A tryptophan, the bulkiest residue of the site, sits in the first helix of the target, a DUF1491 domain-containing protein from Hyphomicrobiales. Two arginines lie further along that helix, and loops complete the surface offered to a 93-residue helical minibinder. Nothing was tested at the bench; all structures and effects on binding were model predictions.

Target sequence: MRLKAGIWVSAYLRRCAVEGAYATLRRRGAEEAGAIFVVIDCLDGRQALFGPAPQSEISDDGIDRLWTRMHAEDWLDGLAVSTRLQREMAFDPDIWIVDVEDRAGRNFLDLAPGA

Starting binder sequence: MEEEEKLRKFLEYAEKIRKIKEEIVELYRLIDEGKVEEAKEKIRKVGREAYRLLYNVPPEVEELPEDLLDFLEDQFVDIFLRLMELKRRAREQ

Predicted structure:
């Protein structure tokens, strides 16, 4: 399901803008296989990191991408998120990173059950 | 003549994209009519159709100038944006 990740990211950025959240692409990854990570920044020191849910790796059409919070805490500070992303980039240099700024902490993602 | 053939292939490809957009308009109507379960199934079908079209770009179209290729990419971005919205609406109803 290797829809080109750039298409998904572009659609997601537009989705955030329609909802009034400011979203930007921090890091371009590989179009064919790059995992996409999304950082939610509440602009008050709270952040959250979302990554692909294990089950969404099975979807073959990209519109069923599911996401999971990559940490047990509801929120992390920016250093914790940055540290986790550095580890992800070290193990997979092909990842994409999207930043979303929204004071209410909205993520606009389709979350996996229990996420 | 080679350029004329490339234009013809582009227009044929663009017509397939336009038909997908027409299907998306019908999906919005299905949601508005409360036919949510029917809409869910068709969203996935339209998404697969769009993926197949994106993966099967004719070689003649791939050789077109960058601005025409950017136009095609923008159409797919719009398509997948709308499919994301439709999926969310169907799930929330």
């Amino acid at each position: 399901m290797r829809l080109k990740a750039g298409i998904w990211v572009s659609a997601y950025l537009r989705r955030c803008a329609v909802e009034g959240a400011y979203a930007t692409l921090r890091r371009r990854g590989a179009e064919e296989a790059g995992a996409i990570f999304v950082v939610i920044d509440c602009l008050d020191g709270r952040q959250a990191l979302f990554g692909p849910a294990p089950q969404s790796e099975i979807s073959d059409d990209g519109i069923d991408r599911l996401w999971t919070r990559m940490h047990a805490e509801d929120w992390l500070d920016g250093l914790a998120v940055s540290t986790r992303l550095q580890r992800e980039m070290a193990f997979d240099p092909d990842i994409w990173i999207v930043d979303v700024e929204d004071r209410a902490g909205r993520n606009f993602l389709d979350l996996a059950p229990g996420a | 003549m080679e350029e004329e053939e490339k234009l013809r292939k582009f227009l044929e490809y663009a017509e397939k994209i336009r038909k997908i957009k027409e299907e998306i308009v019908e999906l919005y109507r299905l949601i508005d009519e409360g036919k949510v379960e029917e809409a869910k199934e068709k969203i996935r079908k339209v998404g697969r159709e769009a993926y197949r079209l994106l993966y099967n770009v004719p070689p003649e179209v791939e050789e077109l100038p960058e601005d025409l290729l950017d136009f095609l990419e923008d159409q797919f971005v719009d398509i997948f944006l709308r499919l994301m919205e439709l999926k969310r609406r169907a799930r929330e109803q």

The binder's fourth helix initially ran along the target's first, with Val77 against target Ile7, Ser10, Ala11 and Arg14, and Met84 against target Trp8 and Ala11. Its second helix met the target's N-terminus and the loop around Gly62. Each step altered the template, meaning the highest-ranked binder at that point.

The first step, Val77→Leu, was predicted to be harmful. Valine had sat in the middle of the target helix, whereas the leucine variant could not be placed reliably. Leucine branches further from the backbone and may have fitted this spot poorly.

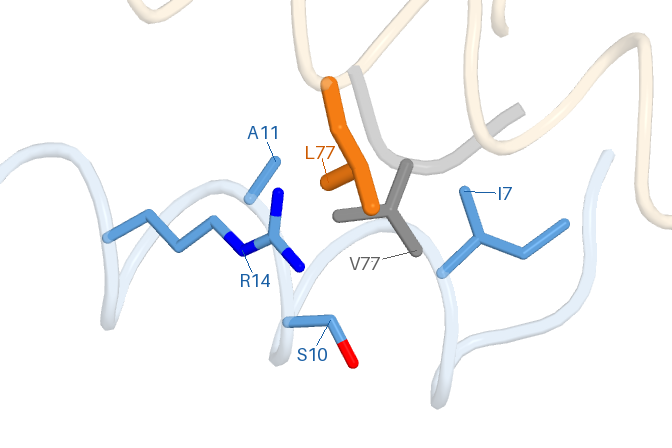
Val77→Leu beside target Ile7, Ser10, Ala11 and Arg14, with the old side chain gray, the new one orange and target residues blue. Here and below, any dashes link polar atoms that lie close in one sampled model; a bond that most other predictions lack is treated as absent in the text.

With Ala14→Leu, Val77→Ile and Leu83→Phe, computed binding went up. Isoleucine, β-branched like valine, kept the same neighbors, and Phe83 took over the contact with target Ile63. Binder position 14, in the first helix, stayed off the interface, and Asp74 lost its salt bridge to target Arg14. No single substitution could be credited, and all three entered the template.

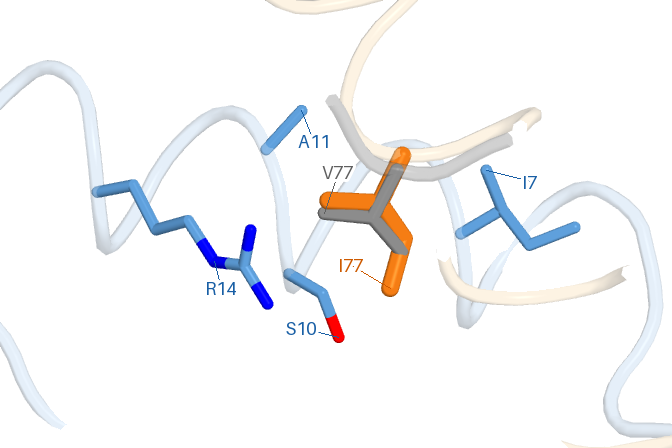
Val77→Ile with target Ile7, Ser10, Ala11 and Arg14.

Gly47→Asn, Glu73→Tyr and Glu85→Asp together ranked far lower. Glu73 had rested on target Ile7, while Gly47 and Glu85 had only grazed target Ile63 and Arg15. The variant had no dependable binding geometry, so the cause remained open.

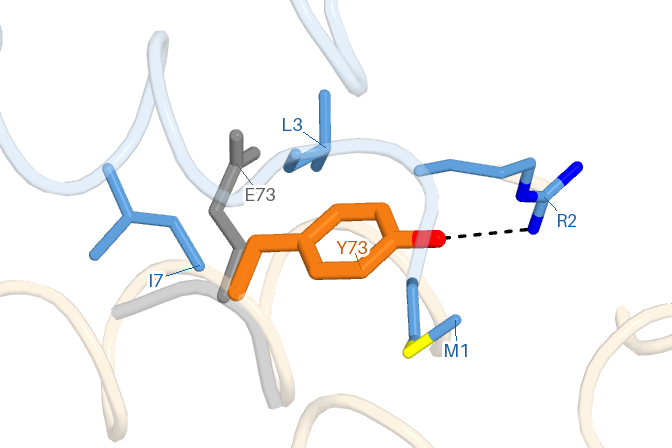
Glu73→Tyr near target Met1, Arg2, Leu3 and Ile7.

Computed binding fell sharply after Arg44→Ala, Leu72→Arg and Arg91→Tyr. Arg44 and Leu72 had been marginal neighbors of target Asp61 and Met1, but Arg91 had formed a salt bridge with target Asp110, which tyrosine cannot do. That loss may have contributed, though the modelled complex was too uncertain to tell.

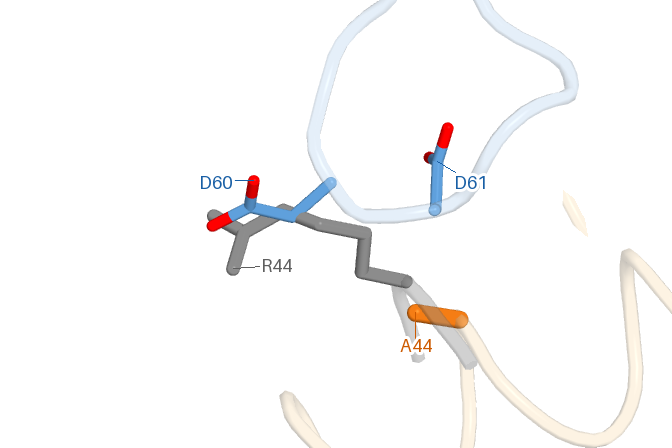
Arg44→Ala near target Asp60 and Asp61.

The pair Leu69→Glu and Glu73→Asn was predicted to be very harmful. It put a charge close to target Met1 and shortened the side chain lying against target Ile7. Both changes plausibly offered less to these nonpolar residues, but no trustworthy arrangement emerged to confirm it.

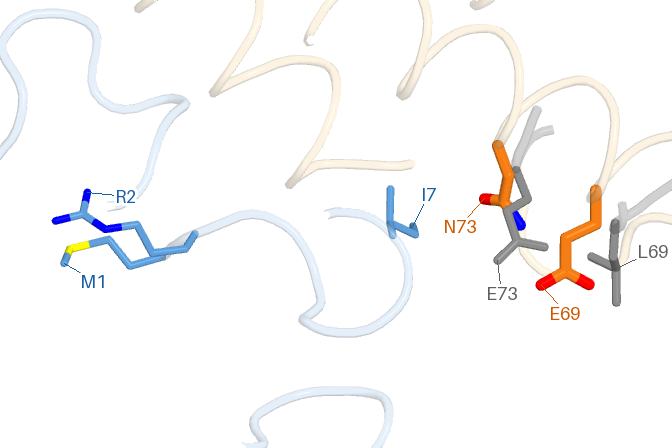
Leu69→Glu and Glu73→Asn near target Met1, Arg2 and Ile7.

Arg52→Asn with Arg88→Glu ranked higher. Position 52, in the second helix, had no stable partner before or after. Arg88 had pressed against target Arg15, positive charge against positive charge; Glu88 only brushed it, and Glu85 settled against it. Relief of repulsion was a likely explanation, although the substitutions were not separated. Both were carried forward.

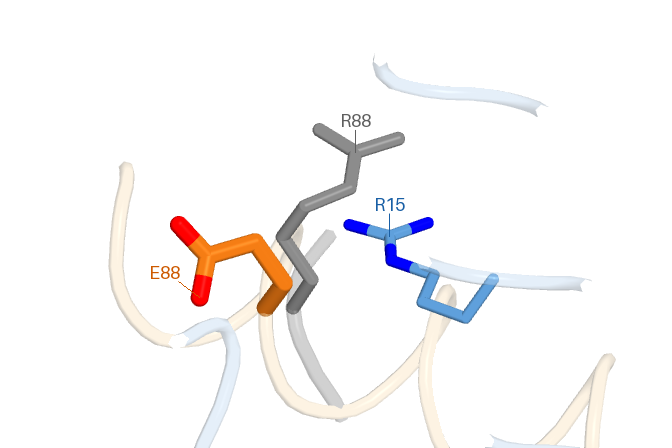
Arg88→Glu beside target Arg15.

Leu54→Phe, Val57→Tyr and Phe76→Val lowered computed binding. Leu54 had touched target Met1, Lys4 and Ile7, but neither new aromatic ring, at 54 or at loop position 57, found a lasting partner. Val76 kept target Ile7 and lost Met1. Thinner coverage of the N-terminus apparently outweighed the return of the bridge between Asp74 and target Arg14.

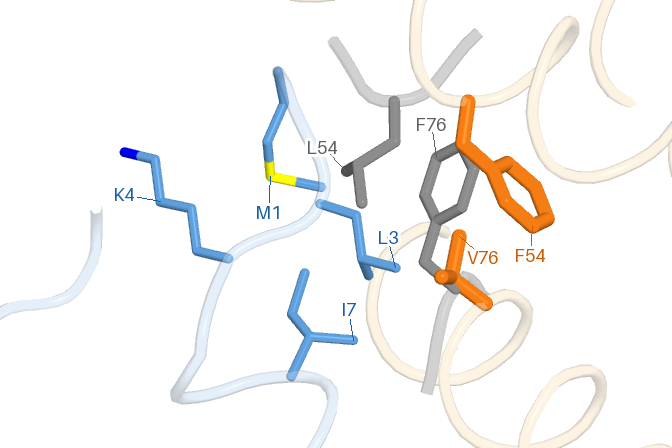
Leu54→Phe and Phe76→Val with target Met1, Leu3, Lys4 and Ile7.

A variant carrying Leu54→Asp, Glu73→Phe and Ile77→Val ranked lower. Phe73 added a contact with target Ser10 and Val77 one with Arg14, but the short, charged Asp54 hardly reached the patch that leucine had covered. Glu85 also left target Arg15. These losses may have cancelled the gains.

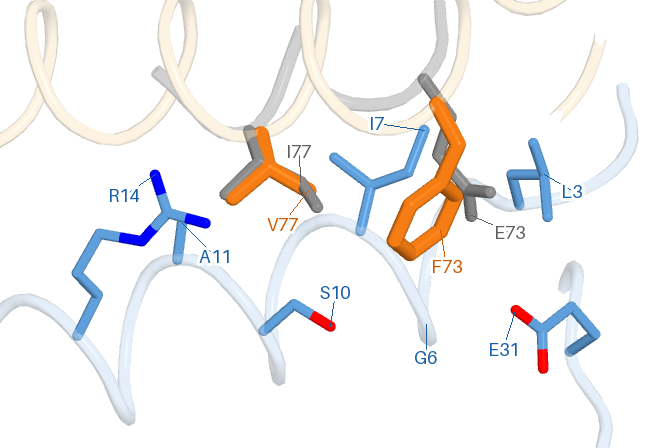
Ile77→Val and Glu73→Phe among target Leu3, Gly6, Ile7, Ser10, Ala11, Arg14 and Glu31.

On its own, Phe80→Asp sent computed binding steeply down. The ring had spanned target Ile7 and Ile63, linking helix and loop, and without it the model could not settle on a complex. A carboxylate there would probably shed water without finding a compensating partner.

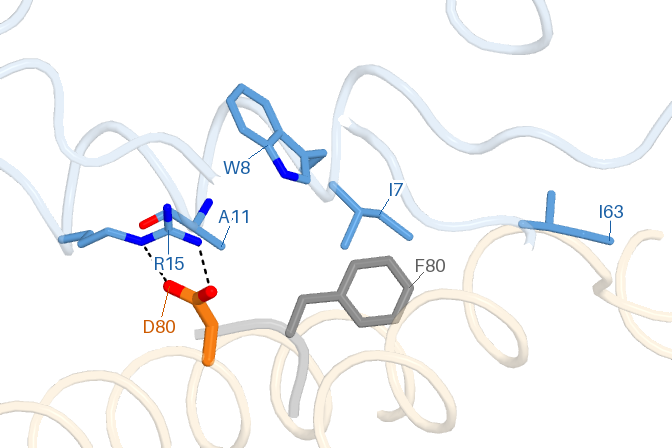
Phe80→Asp among target Ile7, Trp8, Ala11, Arg15 and Ile63.

Leu72→Phe with Phe76→His was predicted to be strongly harmful. Both original residues had leaned on target Met1, and Phe76 also on Ile7. Extra bulk at one position or polarity at the other could have upset this hydrophobic cluster; the variant's placement was too doubtful to say which.

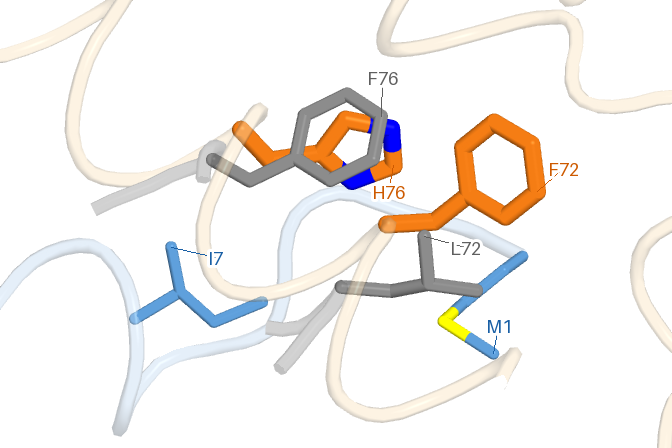
Leu72→Phe and Phe76→His near target Met1 and Ile7.

Computed binding dropped with Tyr55→Phe and Glu85→Asn. Phe55 still lay against target Lys4, but neutral Asn85 largely withdrew from target Arg15, presumably giving up some electrostatic attraction. Tyr51 gained a contact with target Lys4, while Leu54 lost its own and Glu73 slipped off target Ile7.

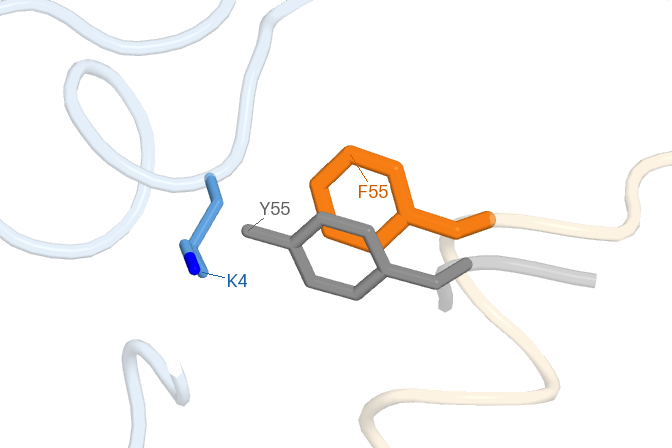
Tyr55→Phe beside target Lys4.

The single substitution Leu81→Gln was predicted to be very helpful. Leucine had lain against target Arg14 and Arg15; glutamine kept both and also reached Ala11. Its slender chain and polar amide probably suited these charged neighbors better. Asp74 regained its bridge to target Arg14 and Arg91 nestled against target Asp110, although Leu54 and Phe76 let go of target Ile7 and Glu85 approached the like-charged target Glu19. Gln81 joined the template.

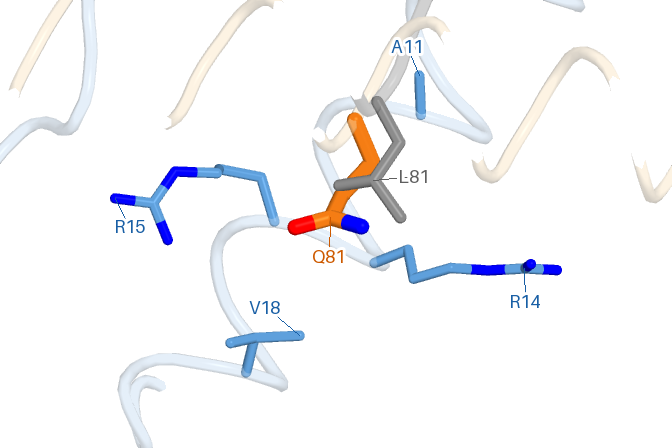
Leu81→Gln with target Ala11, Arg14, Arg15 and Val18.

Tyr55→Phe, Ile77→Ser and Arg91→Glu ranked much lower. In this template Tyr55 hydrogen-bonded to the backbone of target Lys4, whereas Phe55 lost that bond and shifted to Met1. Glu91 abandoned target Asp110, as expected of like charges, and Lys87 lost its hydrogen bond to the backbone of target Ile63. A new bond from Ser77 to target Ser10 evidently did not compensate.

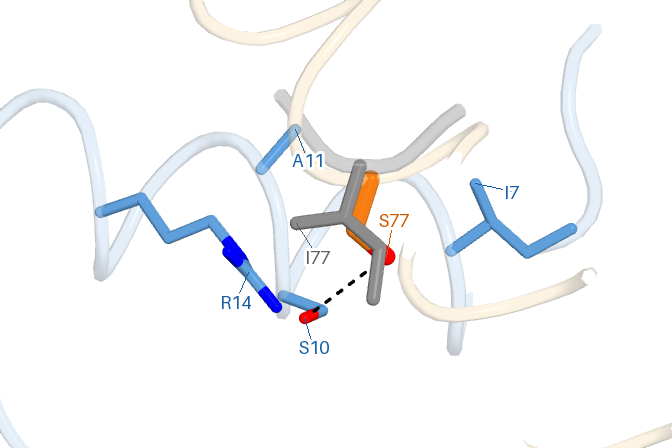
Ile77→Ser with target Ile7, Ser10, Ala11 and Arg14.

After Gln81→Tyr and Met84→Tyr, computed binding went far down. The binder shifted on the target. Tyr81 traded target Ala11 for Val18, and Tyr84 hydrogen-bonded to target Glu19 but gave up methionine's contacts with Trp8, Ala11 and Tyr12. The rigid rings were perhaps too large to sit where flexible chains had been.

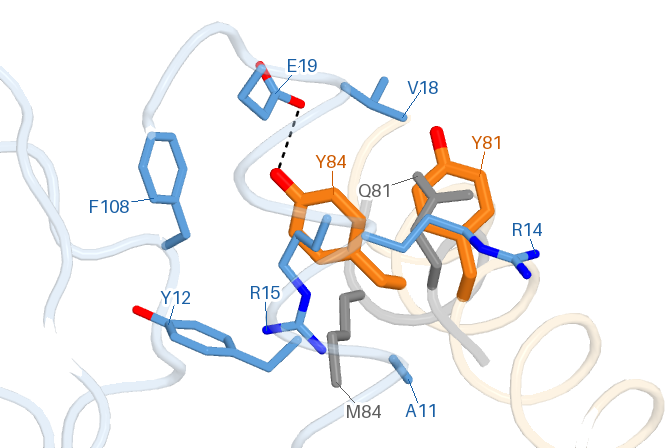
Gln81→Tyr and Met84→Tyr among target Ala11, Tyr12, Arg14, Arg15, Val18, Glu19 and Phe108.

The combination of Ile77→Asn and Glu88→Tyr was predicted to be severely harmful. Asn77 only skimmed the helix where isoleucine had met target Ser10 and Arg14. Glu88 had by now formed a salt bridge with target Arg15, which tyrosine forfeited. Either loss could have mattered, despite a new bridge from Asp78 to target Arg14.

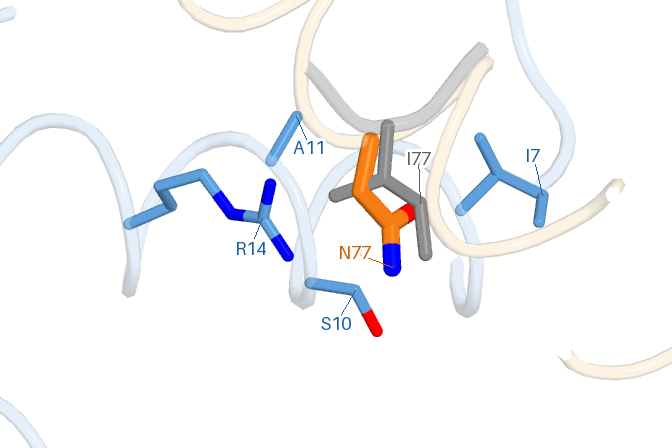
Ile77→Asn with target Ile7, Ser10, Ala11 and Arg14.

Ile77→Val alone was predicted to be harmless, leaving the rank about level and the template unchanged. Valine kept target Ser10 and Arg14 and added Ala11, while Lys87 lost its links to target Ile63 and Asp110. The two β-branched residues seemed interchangeable here, hinting that isoleucine's earlier companions had supplied that step's gain.

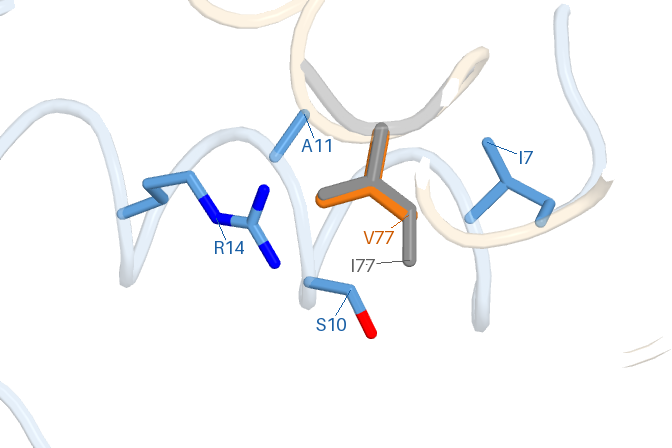
Ile77→Val with target Ile7, Ser10, Ala11 and Arg14.

Tyr55→Trp ranked lower. Tyrosine had rested against target Leu3 and Lys4 and bonded to the latter's backbone, whereas tryptophan merely grazed Arg2. Glu73 also lost target Ile7. The larger indole apparently could not occupy the same niche.

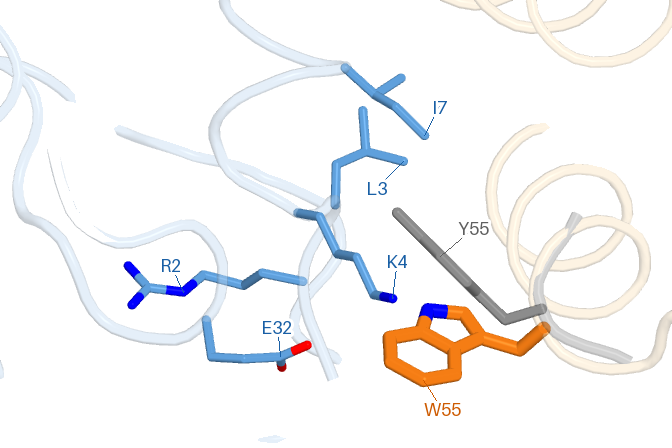
Tyr55→Trp near target Arg2, Leu3, Lys4, Ile7 and Glu32.

Asp74→Glu took computed binding down. The salt bridge to target Arg14 survived, Leu54 regained target Ile7, and Arg91 lay less snugly against target Asp110. These small changes did not clearly explain the result.

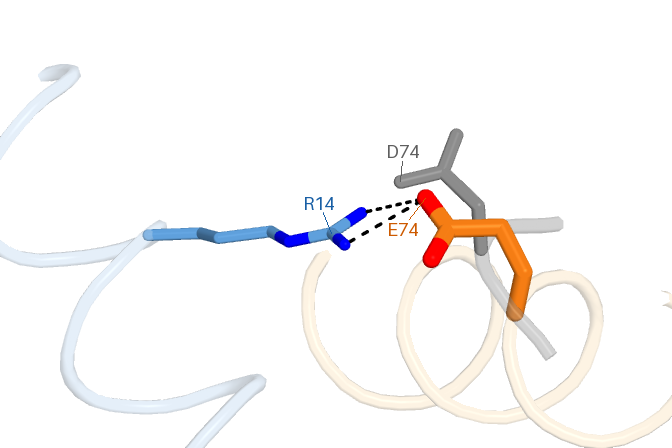
Asp74→Glu beside target Arg14.

The best design overall was the template that carried Ala14→Leu, Arg52→Asn, Val77→Ile, Leu81→Gln, Leu83→Phe and Arg88→Glu. It ranked far above the starting binder, and its interface was modelled with confidence.

Its sequence: MEEEEKLRKFLEYLEKIRKIKEEIVELYRLIDEGKVEEAKEKIRKVGREAYNLLYNVPPEVEELPEDLLDFLEDQFIDIFQRFMELKERAREQ

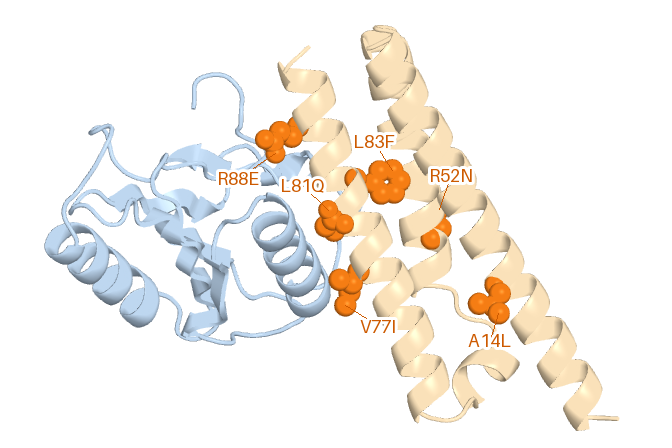
The whole final complex, with the target pale blue, the binder pale orange and side chains that differ from the start as orange spheres.

For this target, the predictions favored a hydrophobic center edged with matched polar groups. On the binder's fourth helix, Phe80 and Phe83 covered target Ile63, flexible Met84 lay against target Trp8 and Tyr12, and position 77 suited valine or isoleucine. Facing target Arg14 and Arg15, the clearest preference was glutamine over leucine at 81, accompanied by aspartate at 74 and glutamate at 88. Positive Lys87 and Arg91 paired with target Asp110, as Arg48 did with target Asp61. On the second helix, Tyr51 and Tyr55 held the target's N-terminus.

The predictions argued against leucine at 77, aspartate at 80, tryptophan at 55 and glutamate at 74, each tried alone. Less certainly, because they came in combinations, they also disfavored polar residues at 77, tyrosines at 81 and 84, disruption of the nonpolar cluster around target Met1, and like charges facing target Arg15 or Asp110.